# Editing a nanobody against a bacterial DUF2132 domain-containing protein

Target, the DUF2132 domain-containing protein: MEQNSKDPLHGKRLDAILEELVDYYHGFEELGKQINIRCFNENPSINSSLKFLRKTDWARKKVESLYLYVLRQKKKKGLL

Starting nanobody: QVQLVESGGGLVQAGGSLRLSCAASESISSFYAMGWFRQAPGPEREFVATIRISRGSTYYRNSVKGRFTISRDNAKNTVYLQMNNMKPEDTAVYYCAASNSGKGIKVKYFDYWGQGTQVTVSS

Predicted starting complex, target first:
Amino acid sequence: MEQNSKDPLHGKRLDAILEELVDYYHGFEELGKQINIRCFNENPSINSSLKFLRKTDWARKKVESLYLYVLRQKKKKGLL
Amino acid sequence: QVQLVESGGGLVQAGGSLRLSCAASESISSFYAMGWFRQAPGPEREFVATIRISRGSTYYRNSVKGRFTISRDNAKNTVYLQMNNMKPEDTAVYYCAASNSGKGIKVKYFDYWGQGTQVTVSS
């Protein structure tokens, strides 16, 4: 599929981003150290975190920025 | 009630290989992750390897990376640990564990545990 968007996250679902981040950091504990928000530190789950991130623009932007960083790290290591 | 049963432990010479199995009493698809921990003489079980059941992504303790491989067979409700190029420092009781949550790889985040299987690596 061609990617012709100016937005590097065009078409990327928030739930997929979150799942990939949780995998990359091996759990919500390490992810919460990167982005210190309650949904990652207090009874975290994919579903509860998605609910919060969908309502909270500043937190969602932090998650998206971290994901872009992770993509760059994976590309640097040849994992993409 | 969830039960995990390890098998495949035993005595192996340094440089050798051993494969551990962990059979679950219910579908492993119900778990977030499964993993292996080990305990040498001392107070703590240490992390060895985990696998995210739905996604298949894996993570390893640095000292076993490249030598050990965790895998799953959902049809058999079983998780495996292939241990190659074994060293005396790998000697321990190995425990299978399963987690309902994605909090992390610490012992306290795993909800179900097997009885353990002894692995001894002779030099």

The site on the target comprised helical residues Glu19, Glu20, Val22, Asp23, Phe28, Glu29, Glu30 and Ile46, plus loop residues His26, Gly27, Pro44 and Ser45. The nanobody, numbered sequentially along its chain, approached mainly through CDR2 and CDR3.

All structures and outcomes here were computed, and none was tested at the bench. Every edit was to the nanobody, and each mutant was compared with the parent sequence, the best design up to that point.

## p.Tyr32Phe

Tyr32 in CDR1 only grazed the target's Val22. The edit improved predicted affinity and was carried forward. Phe32 made the same glancing contact, so the contacts did not explain the gain, though losing a hydroxyl may have suited this nonpolar neighbour.

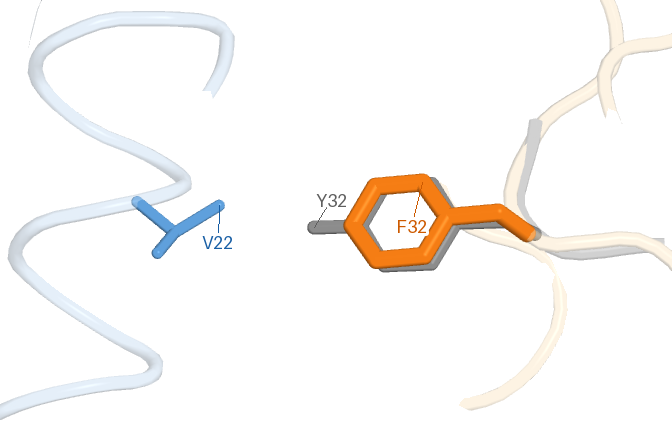
p.Tyr32Phe beside Val22, with the old side chain gray, the new one orange and target residues blue. The close-ups each come from a single predicted structure, whose polar contacts are dashed; the discussion ignores those that don't recur across predictions.

## p.Gly104Ser

Gly104 in CDR3 brushed the target's His26 and Gly27. Serine made the modelled binding much worse. It also brushed the target's Glu29, while nanobody Phe32 settled against Val22 and Arg55 lost its packing with Asp23. The loop may have needed glycine's backbone freedom.

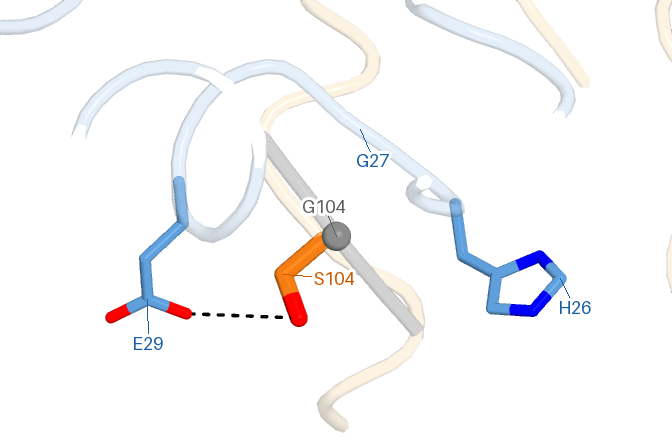
p.Gly104Ser with target His26, Gly27 and Glu29.

## p.Tyr109Phe

Tyr109 in CDR3 lay against the target's Glu29 and hydrogen-bonded to it. For predicted binding, the edit was neither a gain nor a loss, and the parent sequence stayed. Phe109 kept the packing without the hydrogen bond, suggesting that the hydroxyl contributed little.

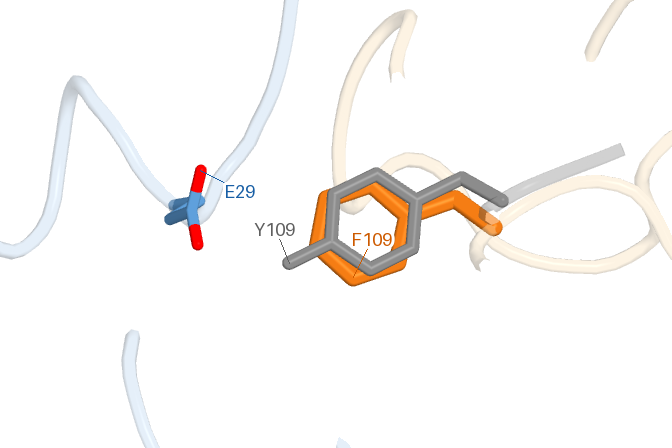
p.Tyr109Phe with target Glu29.

## p.Tyr59Asn

Tyr59 in CDR2 rested on the target's His26. Putting asparagine there loosened the predicted grip. Asn59 still touched His26 and added a hydrogen bond to it, but nanobody Arg55 lost its packing with Asp23. A small amide was probably a poor substitute for a broad aromatic face.

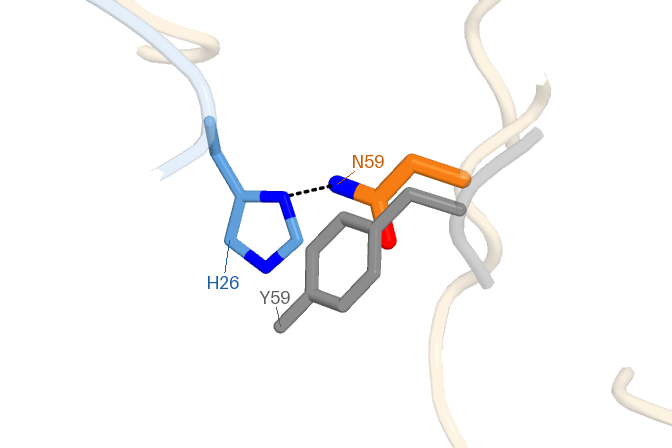
p.Tyr59Asn with target His26.

## p.Tyr59Asp/p.Gly102Leu/p.Ile105Gln

Tyr59 leaned on the target's His26, while in CDR3 Gly102 bonded backbone to backbone with target Phe28 and Ile105 skimmed His26. This mutant's predicted engagement fell sharply, and it could not be placed reliably. No single edit could be blamed, although Asp59 both removed a ring and brought negative charge to an acidic site.

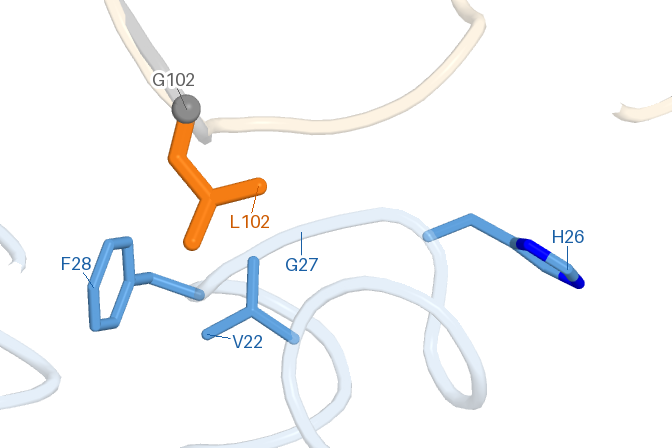
p.Gly102Leu laid onto the parent sequence's pose, with target Val22, His26, Gly27 and Phe28.

## p.Lys106Tyr

Lys106 in CDR3 formed a salt bridge with the target's Glu29. Tyrosine greatly weakened predicted affinity, leaving the binding mode uncertain. A neutral, rigid ring presumably could not replace a flexible cation beside the target's Glu29 and Glu30.

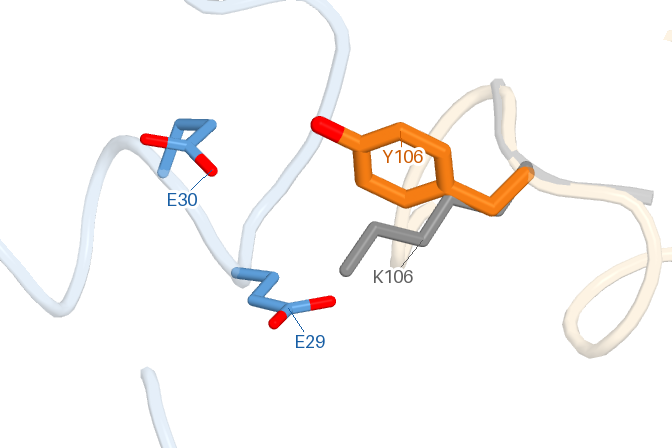
p.Lys106Tyr with target Glu29 and Glu30.

## p.Lys103Arg

Lys103 in CDR3 made main-chain hydrogen bonds with the target's Phe28 and Glu29 and lay against Pro44. With arginine, the nanobody was predicted to bind about as before, so lysine stayed. Those contacts all persisted, and nanobody Lys106 gained packing with Glu29. Bonds made by the backbone were probably indifferent to so conservative a swap.

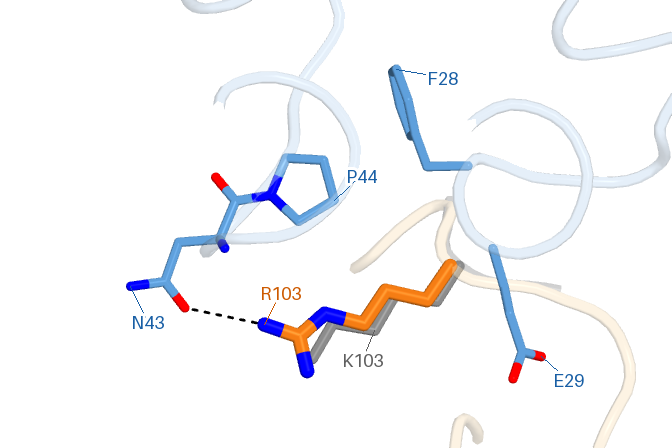
p.Lys103Arg with target Phe28, Glu29, Asn43 and Pro44.

## p.Arg52Gln/p.Arg55Pro/p.Tyr109Ile

In CDR2, Arg52 formed salt bridges with the target's Glu19 and Asp23, and Arg55 lay across both, pairing with Asp23. Tyr109 contacted target Glu29. For predicted binding, these edits were a long step backward, and no trustworthy pose emerged. Stripping positive charge from the acidic helix was a plausible cause, but proline's backbone constraint or the lost ring could also have contributed.

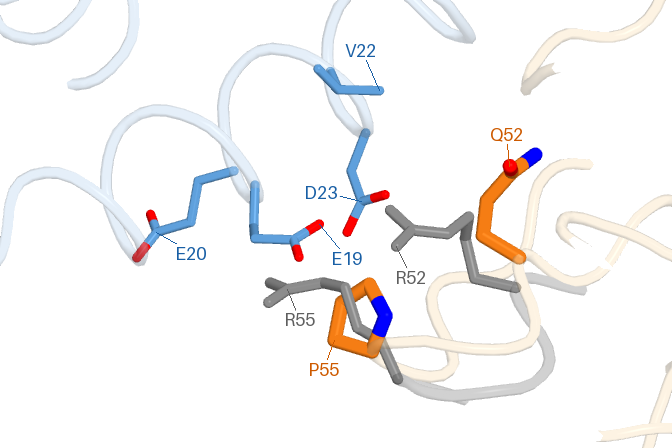
p.Arg52Gln/p.Arg55Pro laid onto the parent sequence's pose, with target Glu19, Glu20, Val22 and Asp23.

## p.Tyr59Gln

The parent sequence still had Tyr59 against the target's His26. Introducing glutamine loosened the modelled grip severely. Gln59 nevertheless kept contact with His26 and hydrogen-bonded to both it and the target's Asp23 backbone. As with asparagine, new polar bonds apparently did not make up for the ring.

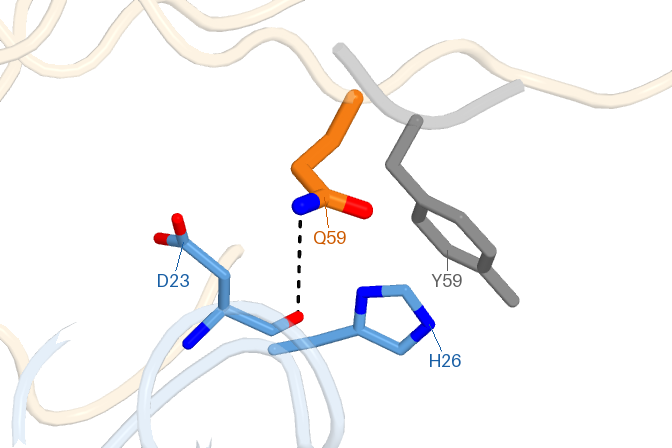
p.Tyr59Gln with target Asp23 and His26.

## p.Arg52Lys

Arg52 bridged the target's Glu19 and Asp23. The lysine mutant's predicted engagement dropped steeply, and its position on the target was unresolved. Since the charge was conserved, the reach and forked shape of the guanidinium group probably mattered for spanning the carboxylates.

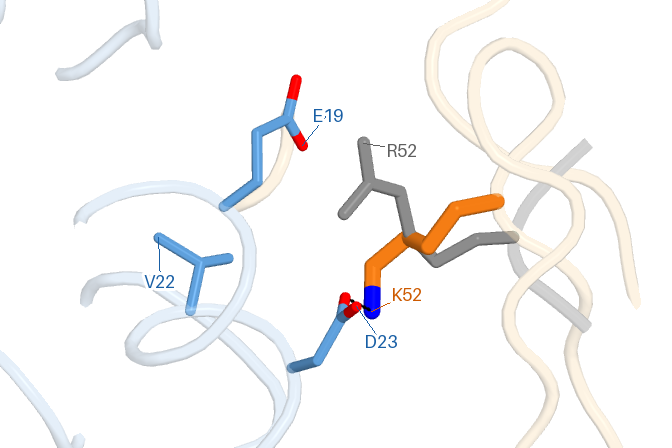
p.Arg52Lys with target Glu19, Val22 and Asp23.

## p.Tyr59Asn/p.Gly104Gln/p.Ile105Gln

All three original residues lay near the target's His26, Tyr59 firmly and Gly104 and Ile105 lightly, with Gly104 also close to Gly27. Together the edits cut predicted affinity heavily and left no dependable model of the complex. Asn59 had already been unfavorable alone, as had serine at 104, but the share of each edit here remained unknown.

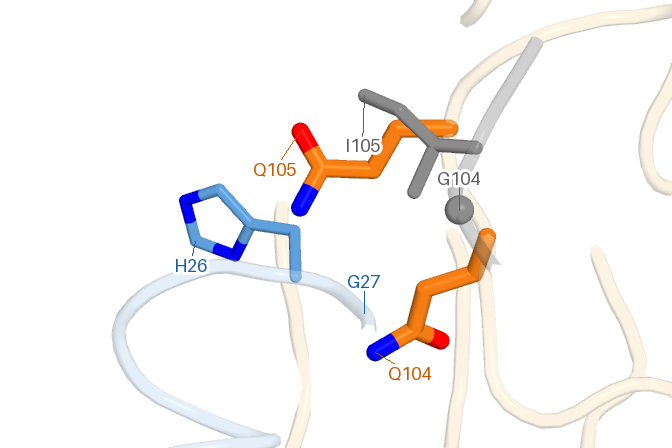
p.Gly104Gln/p.Ile105Gln laid onto the parent sequence's pose, with target His26 and Gly27.

## p.Ser57His

Ser57 in CDR2 hydrogen-bonded to the target's Asp23. Histidine made the nanobody bind better in the prediction, and this mutant became the parent sequence. His57 lay against Asp23 and hydrogen-bonded to its backbone. The imidazole likely covered more surface than serine while remaining polar enough for this acidic neighbour.

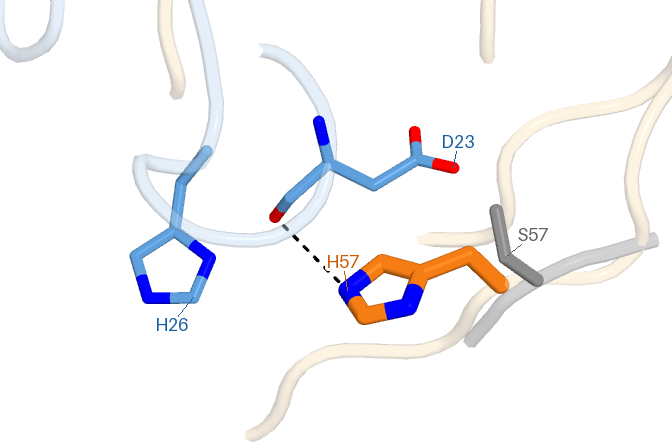
p.Ser57His with target Asp23 and His26.

## p.Tyr109Trp

Tyr109 still packed against the target's Glu29 and hydrogen-bonded to it. In computed binding, tryptophan was a major setback. Trp109 retained both interactions, so the contacts offered no explanation. Since phenylalanine had been tolerated, the bulkier indole may have fitted poorly.

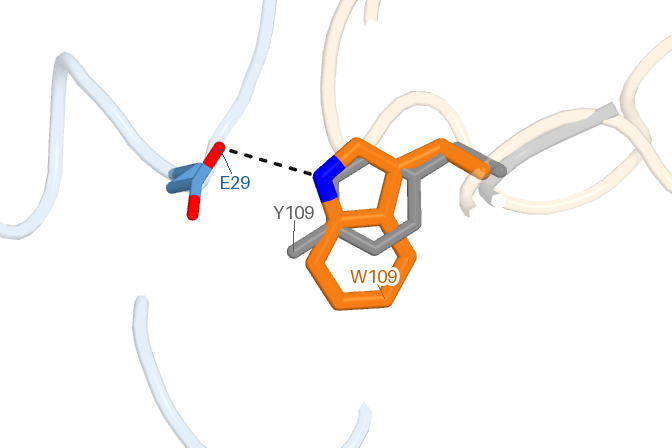
p.Tyr109Trp with target Glu29.

## p.Ala33Arg/p.Gly102Gln/p.Lys108Arg

Ala33 in CDR1 and Lys108 in CDR3 had no consistent contact with the target, while Gly102 made its main-chain bond to target Phe28. Adding these edits tightened the predicted grip, and all were carried forward.

Arg33 hydrogen-bonded to the backbone of the target's His26. Gln102 kept the main-chain bond, lay against target Phe28 and Ser45, and hydrogen-bonded to the Ile46 backbone. Arg108 formed a salt bridge with target Glu29, and nanobody Ile105 now packed against His26. The longer side chains probably helped by reaching unused surface, though none could be credited individually.

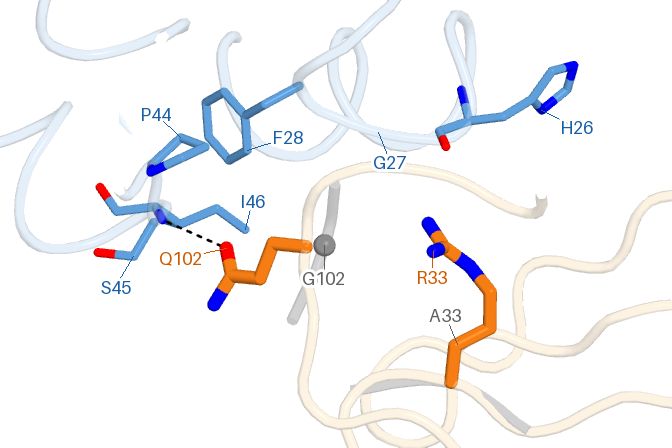
p.Ala33Arg/p.Gly102Gln with target His26, Gly27, Phe28, Pro44, Ser45 and Ile46.

## p.Arg108Leu

The new Arg108 was paired with the target's Glu29. Predicted engagement held roughly steady with leucine, and the parent sequence kept arginine. Leu108 made no lasting target contact, so the salt bridge seemed dispensable, perhaps because nanobody Lys106 already paired with Glu29. That pointed to Arg33, Gln102 or both as the source of the preceding gain.

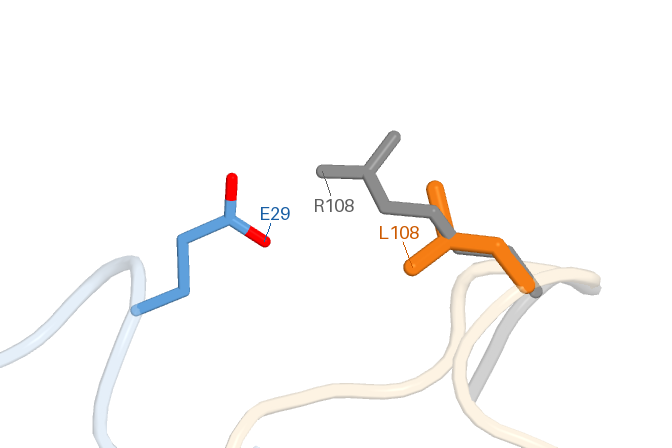
p.Arg108Leu with target Glu29.

## p.Arg55Asp

Arg55 lay across the target's Glu19 and Asp23, with a salt bridge to the latter. Aspartate drastically weakened predicted affinity, and no convincing complex was obtained. Reversing the charge probably turned attraction into repulsion along the acidic helix.

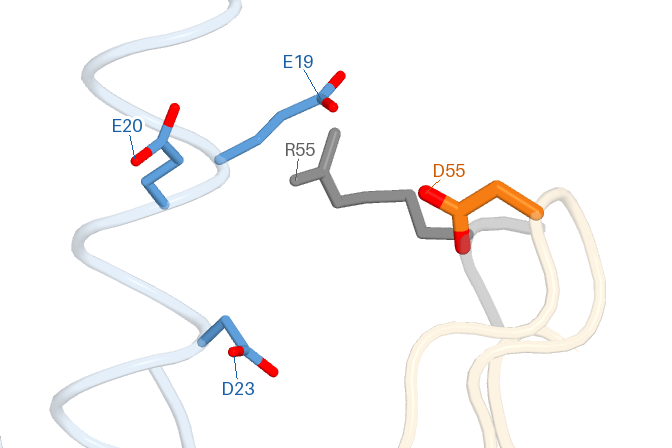
p.Arg55Asp with target Glu19, Glu20 and Asp23.

## The final design and the target's preferences

The best design carried p.Tyr32Phe/p.Ala33Arg/p.Ser57His/p.Gly102Gln/p.Lys108Arg. It was predicted to bind far better than the starting nanobody, through a confidently modelled interface in which Phe32 now rested against the target's Ile46.

Final nanobody: QVQLVESGGGLVQAGGSLRLSCAASESISSFFRMGWFRQAPGPEREFVATIRISRGHTYYRNSVKGRFTISRDNAKNTVYLQMNNMKPEDTAVYYCAASNSQKGIKVRYFDYWGQGTQVTVSS

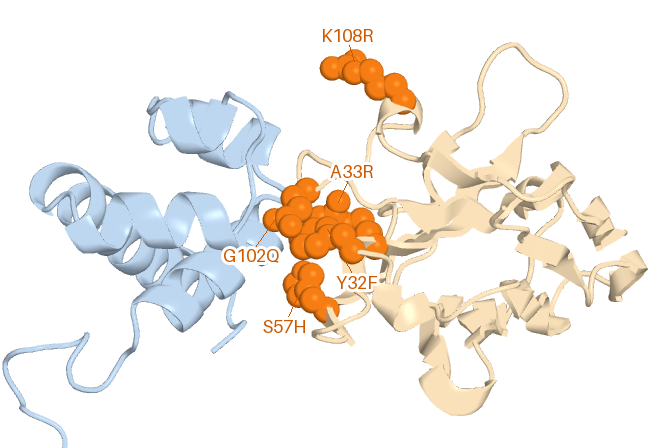
The whole final complex, with the target pale blue, the nanobody pale orange and side chains that differ from the start shown as orange spheres.

The predictions favored positive charge facing the target's acids: Arg52 and Arg55 against Glu19 and Asp23, and Lys106 against Glu29. They favored rings in the nanobody at Phe32, at His57 beside target Asp23, at Tyr59 on target His26, and at 109, where tyrosine or phenylalanine served. CDR3 positions 102 and 103 held the backbone of target Phe28 and Glu29, and Gln102 together with Arg33 extended the interface. Position 103 accepted either lysine or arginine, and 108 did not need its charge.

The changes to avoid, on these predictions, were lysine at 52, an acid at 55, amides at 59, replacing Gly104 even with serine, tyrosine at 106 and tryptophan at 109. An extra hydrogen bond or salt bridge did not by itself signal better predicted binding.